The starting design was a 70-residue minibinder that laid its three helices and a connecting loop against a mostly helical face of a bacterial heavy metal transporter. Every structure and binding outcome described here was computed, not measured.

Target sequence: MKIEVENIKCGGCASSIRKGLLQVEGVTDAEVDVEGGAVDIEAPDSAREAVAAKLASMGYPEVGSVSGLRSASAKAKSFASCAVGRMSGE

Starting binder: SEKEMEDDLKEMLKDFKKEIDEIPPEELLVKQIDKDFDETLDLFGVKDPDHKRMLKKFKKDMLKILRERQ

Predicted structure:
Amino acid sequence: MKIEVENIKCGGCASSIRKGLLQVEGVTDAEVDVEGGAVDIEAPDSAREAVAAKLASMGYPEVGSVSGLRSASAKAKSFASCAVGRMSGE
Amino acid sequence: SEKEMEDDLKEMLKDFKKEIDEIPPEELLVKQIDKDFDETLDLFGVKDPDHKRMLKKFKKDMLKILRERQ
């Protein structure tokens, strides 16, 4: 499945997104397209809602799903996620 | 290196300030963002004490930027 998301900026975000998505039941692989702002996930269709919820919790909500205060919250989460990814990424 | 990580976080703070400057102050709820940051760190389970220290400083600096907008 492919999900277009907000807030992907760099390889640190990609590292965190991959790590977080692999925690979701049914997800076997995830690849991040940083320039395209999208994630390709290897999982059954039944996992889509769980995948989208996990992405949102890390600060990468699906495009068009948040605005206003929730968009500001997501942006802050994305900086936290990216910082974590920078520290664990080599 | 730890120095390279610290330098990366300083650059990210500059990017954060630029993105925040475009958001109306009434949409920047400092207490909510504080909570959101902590919950996000908990999702990833950071255990290295040096990483925790640097991430907590990064959060503190982000919150300072938000408070200065108020």

The binder's M12, D15, F16, F58 and M62 gathered around target F79, while binder F44 sat among target S16, M58, S81 and V84. Salt bridges joined binder D8 to target R86 and binder E19 to target K9 and K75. Each candidate was made by editing the parent sequence, meaning the best binder so far.

The first candidate was M5Y+D15M+D36Q+L43Q. The original residues touched target M87, F79, K77 and S57, respectively, and D36 hydrogen-bonded to target S73. Relative to the parent sequence, the edits weakened the predicted association. Q43 found a hydrogen bond to target Q23, but the longer Q36 lost the one to S73, which may have been a poor trade.

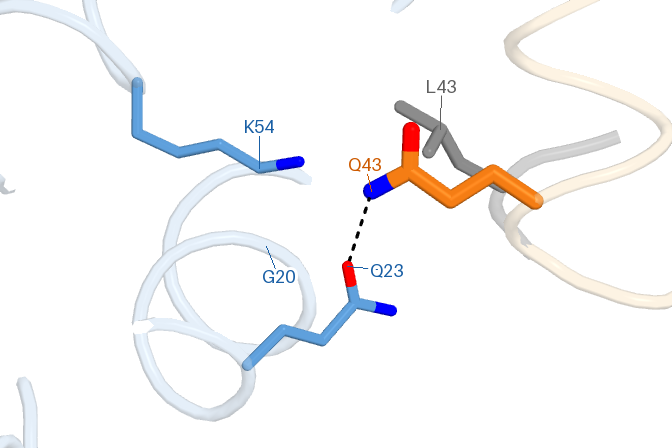
L43Q with the old binder laid onto the new pose, the old side chain gray, the new one orange, and target G20, Q23 and K54 blue. The close-ups each come from a single predicted structure, whose polar contacts are dashed; the text counts only contacts that most of the models share.

M5F+E19L+L29F+M62W replaced the glutamate bridging target K9 and K75, along with residues touching target M87, L69 and F79. Affinity was estimated to be far lower than the parent's. W62 added contact with target A76, but L19 merely rested against K9. Leaving those lysines without their acidic partner was a likely cost.

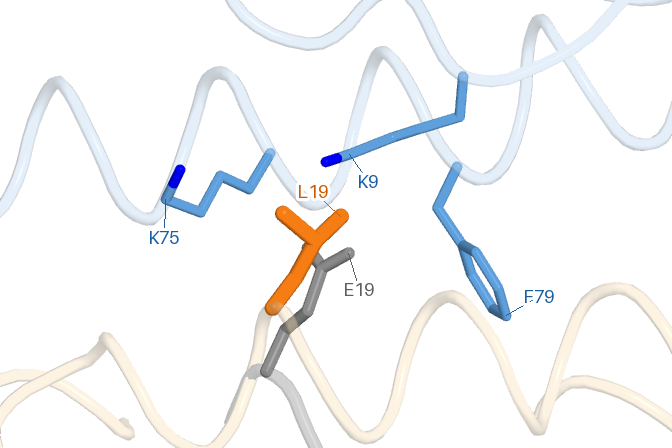
E19L beside target K9, K75 and F79.

D8N+E27S+I33R changed the salt-bridge partner of target R86, a loop residue on target G68 and L69, and an isoleucine on target A76. This binder was expected to bind less avidly than the parent. N8 hydrogen-bonded to R86, S27 only grazed target R70, and R33 found no lasting partner. Giving up both charge pairing and nonpolar packing probably hurt.

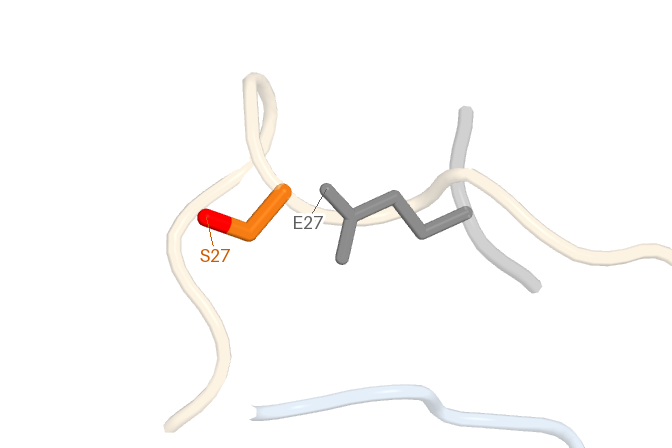
E27S with the old binder laid onto the new pose and no target residue near enough to draw.

In L28E+F37V+T40V+F58L, the old L28 had brushed target A72, F37 and T40 had shared target A80, and F58 had lain on target F79 and A83. The modelled grip was about as tight as the parent's, and the parent was kept. V37 moved to target A76, V40 covered target K77, A80 and S81, and L58 made only glancing contact. Neither aromatic ring seemed essential.

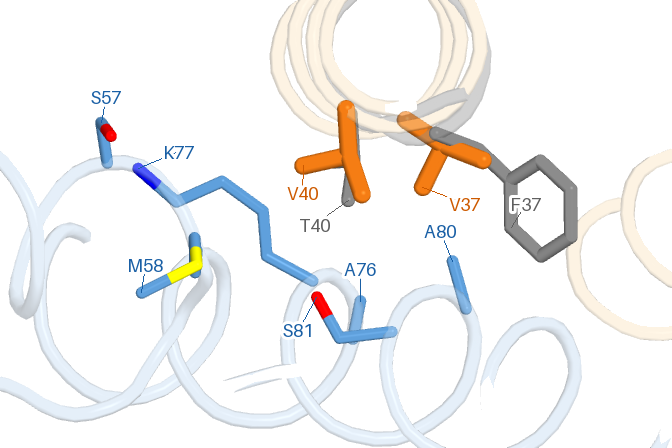
T40V and F37V with target A76, K77, A80 and S81.

E26S+F37V+F44H altered a loop residue skimming target L69, the ring on target A80, and the ring among target S16, M58, S81 and V84. The predicted association was essentially unchanged, and the edits were not retained. H44 lost S16 but kept the other neighbours and hydrogen-bonded to S81, suggesting that a compact polar ring could serve in this partly polar pocket.

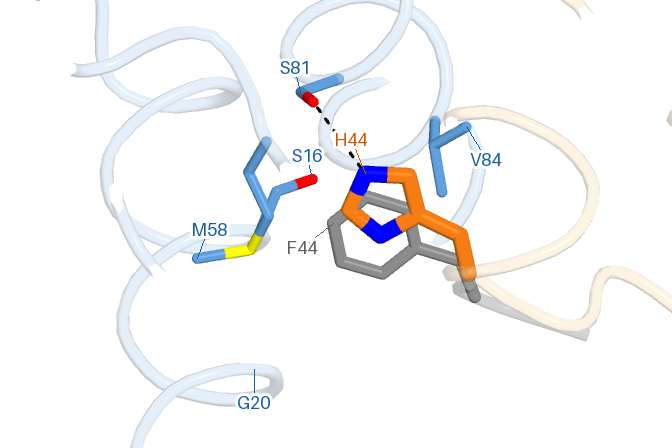
F44H among target S16, G20, M58, S81 and V84.

F37W+F44I+L55I+F58V changed those same rings, plus L55 on target A83, V84 and M87 and F58 on target F79 and A83. Estimated affinity fell far below the parent's. W37 hydrogen-bonded to the backbone of target A76 and I55 kept the leucine's partners, but I44 reached only V84 and V58 lost contact. A short, branched side chain probably left the pocket at 44 underfilled.

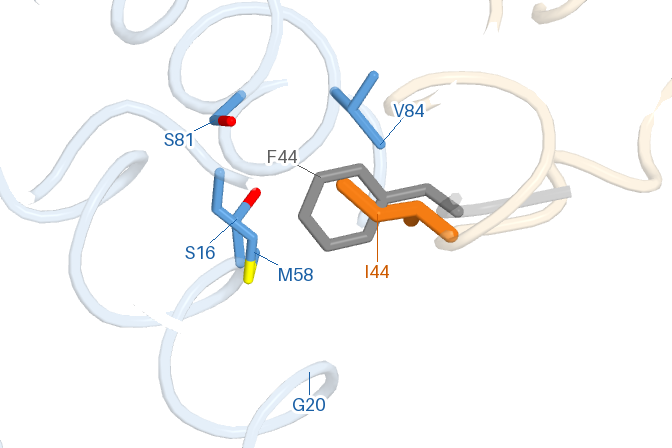
F44I among target S16, G20, M58, S81 and V84.

Next came L9E+D15E+L43M, at positions touching target A83, F79 and S57. This candidate was expected to bind about as avidly as the parent, which stayed in place. E9 had no stable contact, while E15 extended to target K9 and M43 to target M58. Either small gains offset a loss, or L9 had contributed little.

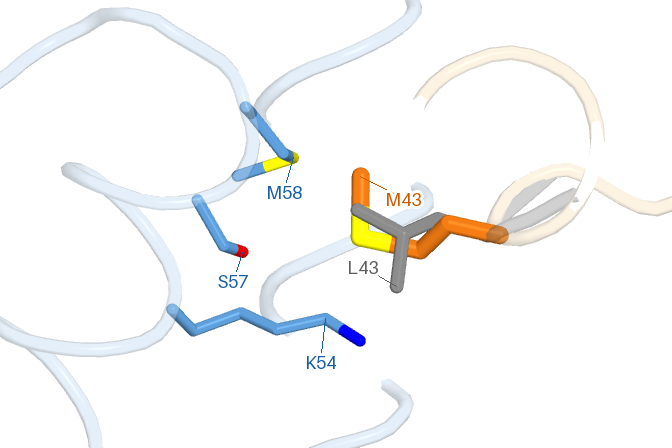
L43M near target K54, S57 and M58.

D15H+E26F+L43V replaced residues that lay on target F79, brushed target L69 and touched target S57. With these edits, the modelled grip was much looser than the parent's. H15 stayed on F79, F26 settled on L69, and V43 made a backbone hydrogen bond with target Q23. Binder E19 lost its bridge to target K9, although the contacts did not clearly explain so large a drop.

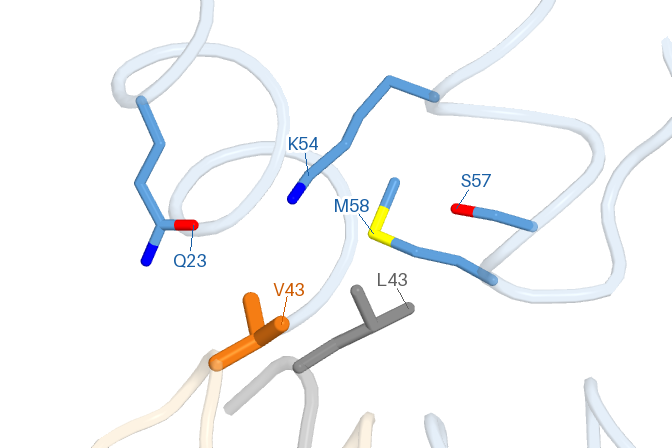
L43V near target Q23, K54, S57 and M58.

F16D+D36N+L55Y edited every helix, at residues that had met target F79, target S73 and K77, and target A83, V84 and M87, respectively. The predicted association weakened greatly. No reliable pose emerged, so new contacts could not be read. A charge in the nonpolar cluster at 16, or a bulky ring at 55, could have disturbed either the fold or the interface.

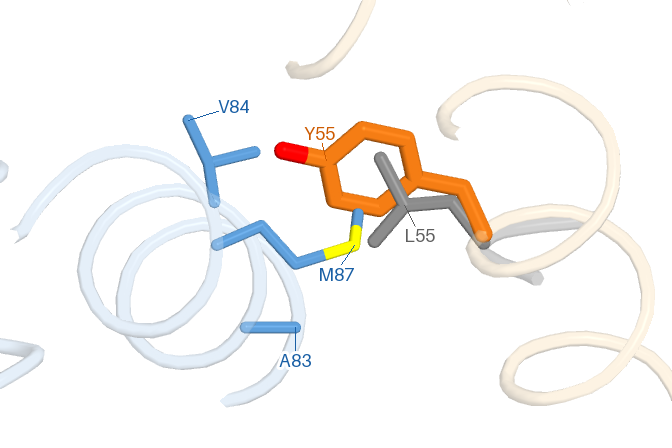
L55Y with target A83, V84 and M87.

L9M+E19K+E26I+E27P reversed the charge facing target K9 and K75, and changed residues by target A83, G68 and L69. Affinity was estimated to be lower than the parent's. M9 gained target M87 and I26 lay against L69, but the binder's new K19 could form no salt bridges with the target lysines. Like-charge repulsion plausibly outweighed the added packing.

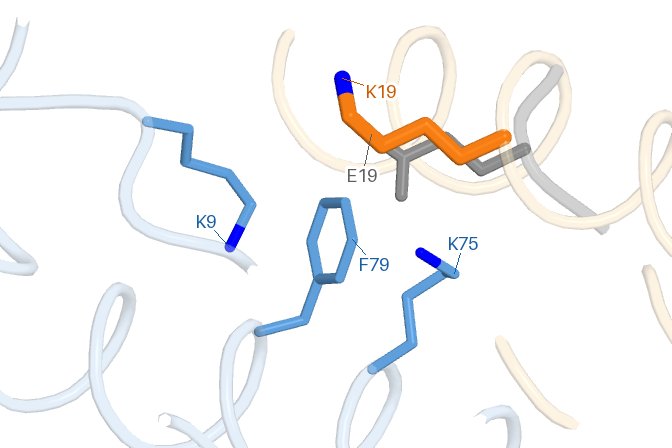
E19K beside target K9, K75 and F79.

L29D+I33A+L55M replaced aliphatic residues on target L69, target A76, and the target patch of A83, V84 and M87. The binder was expected to bind less avidly than the parent. D29 came away from the target, A33 scarcely reached A76, and M55 lost V84. Thinner hydrophobic coverage was the likely cause, though no single edit could be blamed.

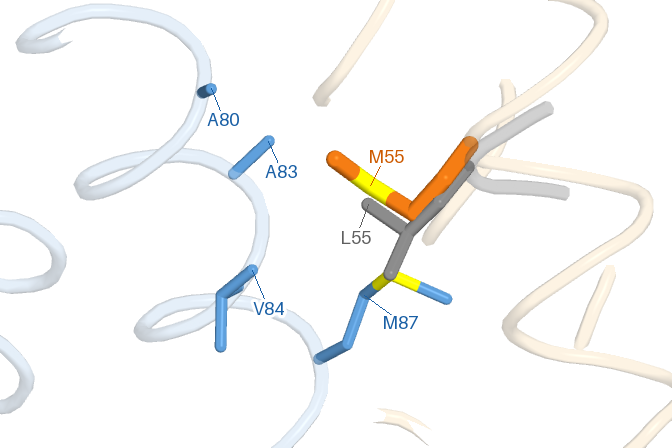
L55M with target A80, A83, V84 and M87.

F37Y+L43E+F44Y added hydroxyls to the rings on target A80 and in the pocket by target M58, and put an acid where leucine had touched target S57. The computed grip was far looser than the parent's. E43 paired with target K54, and Y44 hydrogen-bonded to the backbone of target S16 but left M58 and S81. The hydroxyl may have forced the ring out of its seat.

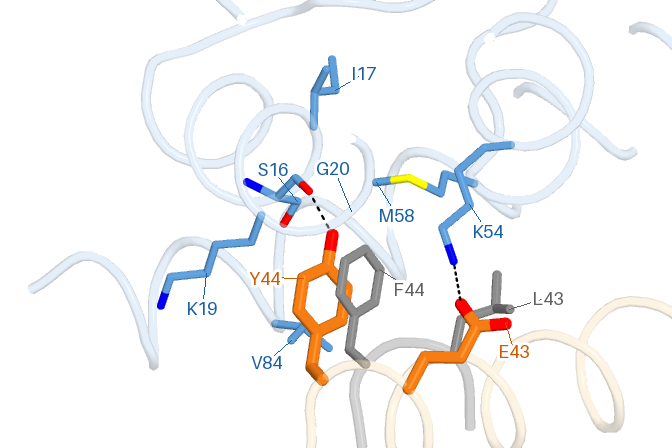
F44Y and L43E with target S16, K19, K54, M58 and V84.

E19K+F44D+L55G removed the bridges to target K9 and K75, the ring by target M58 and S81, and the leucine over target A83, V84 and M87. Relative to the parent sequence, the predicted association was much weaker. The pose shifted, with binder K19 touching only target F79, D44 disengaged and G55 hardly reaching M87. Charge pairing and packing apparently failed together, and glycine may also have loosened the third helix.

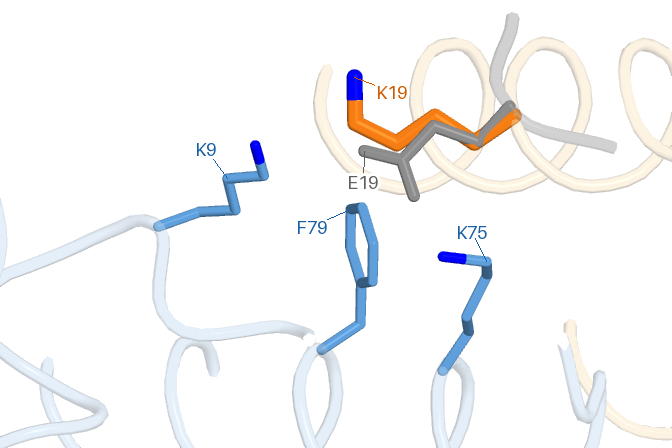
E19K with target K9, K75 and F79.

F44L+H51M+F58L changed the pocket ring, a histidine on target M87, and the ring on target F79 and A83. Estimated affinity was below the parent's. M51 added target V84, while L44 no longer reached target S16 and L58 just grazed A83. Since F58L had been tolerated in another combination, losing the flat ring at 44 seemed the likelier cost.

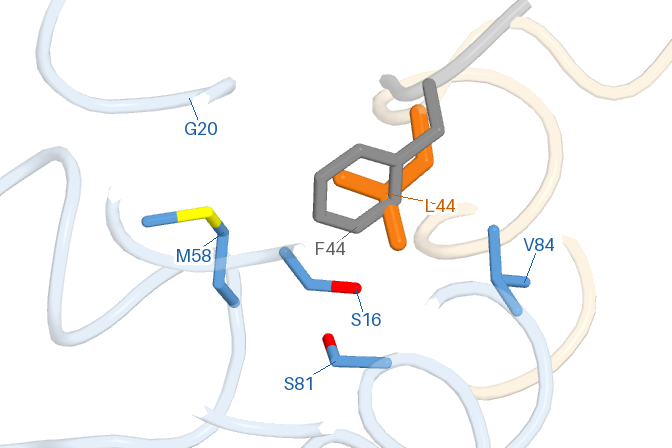
F44L among target S16, G20, M58, S81 and V84.

L9V+M12Y+F16K reworked the first helix where it covered target F79, C82 and A83. This candidate was expected to bind far less avidly than the parent. Y12 and K16 still touched F79, but V9 and Y12 both left A83, and binder E19 lost its bridge to target K9. Extra bulk and charge probably suited this nonpolar cluster poorly.

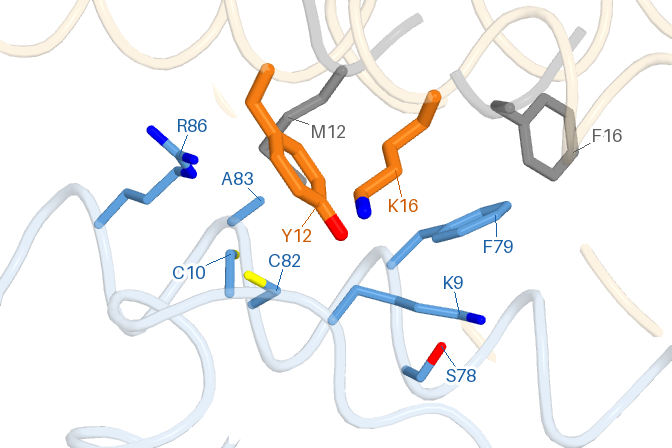
M12Y and F16K with target K9, F79, C82, A83 and R86.

In D15F+I23D+L43Q+H51I, the old I23 had lain against target A72 and K75, and the others against target F79, S57 and M87. The modelled grip was looser than the parent's. Q43 hydrogen-bonded to target K54, but D23 held no contact and binder E19 again parted from target K9. Aspartate was presumably a poor substitute against an alanine and the aliphatic stem of a lysine.

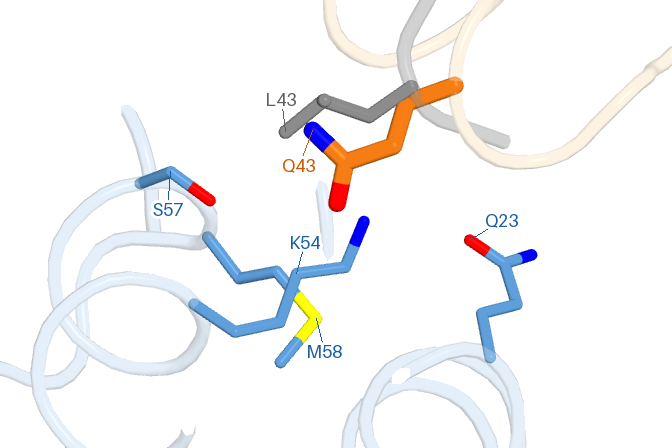
L43Q near target Q23, K54, S57 and M58.

E2R+D15Q+F58L+D61G changed two acids that had no regular target contact, together with D15 on target F79 and F58 on target F79 and A83. The edits strengthened the predicted association, and this candidate became the parent sequence. Q15 stayed on F79 and L58 touched only lightly, while binder M12 gained target R86 and binder D36 packed against target S73. These contacts did not explain the gain well, since the M12 contact also appeared in poorer candidates. Removing three acids may have eased repulsion within the binder, but no edit was tested alone.

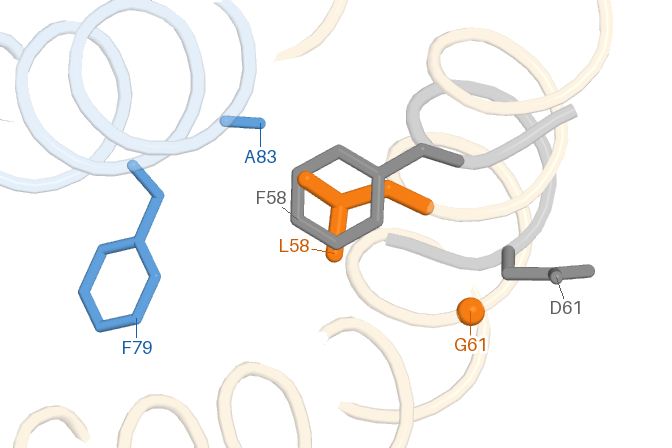
F58L and D61G with target F79 and A83.

On that parent, D8Q+E26F+E27L+L43H replaced the acid paired with target R86, loop residues by target L69 and G68, and the leucine now on target S57 and M58. Affinity was estimated to be lower, and the edits were dropped. Q8 touched R86 without a salt bridge, F26 found no partner, and H43 turned to target K54. As with D8N, losing the charge at 8 was a plausible cost.

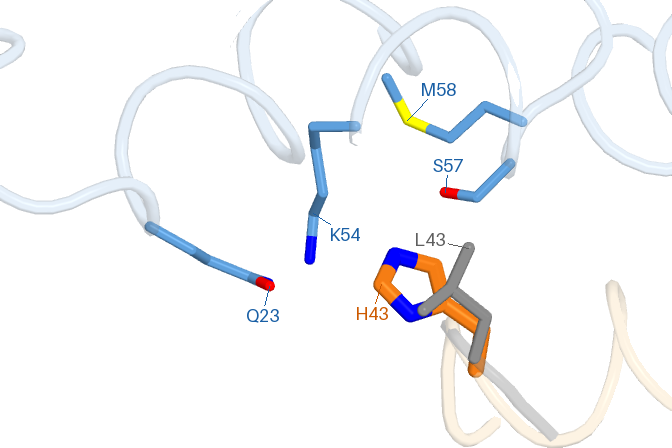
L43H near target Q23, K54, S57 and M58.

K18R+F37V+L43I changed a lysine with no lasting target contact, the ring on target A80, and the leucine on target S57 and M58. The binder was expected to bind more avidly than the parent, and the edits were carried forward. R18 stayed free of the target, V37 lay on target A76, and I43 kept S57 while making a backbone hydrogen bond with target Q23. Binder F16 also reached A76, and binder E27 formed a salt bridge with target R70. A subtle reseating of the second helix and its preceding loop may have helped. F37V had appeared in neutral candidates and the Q23 bond in a much poorer one, so neither could take the credit alone.

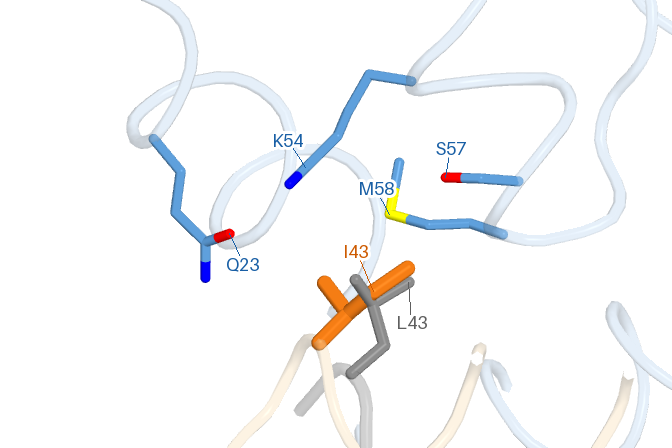
L43I near target Q23, K54, S57 and M58.

That candidate was the best overall, carrying E2R+D15Q+K18R+F37V+L43I+F58L+D61G, and it was predicted to bind far better than the starting design.

Final binder: SRKEMEDDLKEMLKQFKREIDEIPPEELLVKQIDKDVDETLDIFGVKDPDHKRMLKKLKKGMLKILRERQ

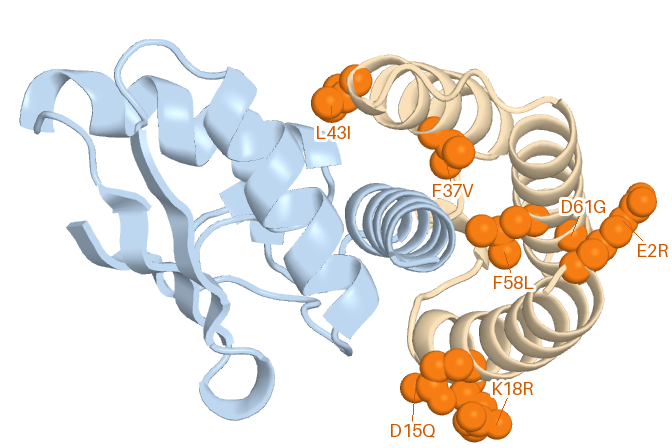
The whole final complex, with the target pale blue, the binder pale orange, and side chains that differ from the start as orange spheres.

Because edits always came in groups, the lessons for single positions remained inferences. The predictions favored a binder that kept its hydrophobic cover along the target helix running from A72 to M87. Binder M12, F16 and M62 surrounded target F79, binder I23 and I33 lay near target A72, and binder L55 covered target A83, V84 and M87. For the pocket formed by target S16, M58, S81 and V84, they favored a compact flat ring at binder position 44. Phenylalanine was retained and histidine tolerated, whereas leucine, isoleucine, tyrosine and aspartate appeared only in poorer candidates.

Around that core, the predictions favored acids at binder positions 8, 19 and 36, facing target R86, target K9 and K75, and target S73, respectively. There was room for smaller hydrophobic residues, valine at 37 and leucine at 58, and position 43 fared best with isoleucine, leucine or methionine. The changes to avoid were neutralizing or reversing those acids, putting charge at 16, 23 or 33, enlarging the ring at 37, and trading established packing for an isolated hydrogen bond.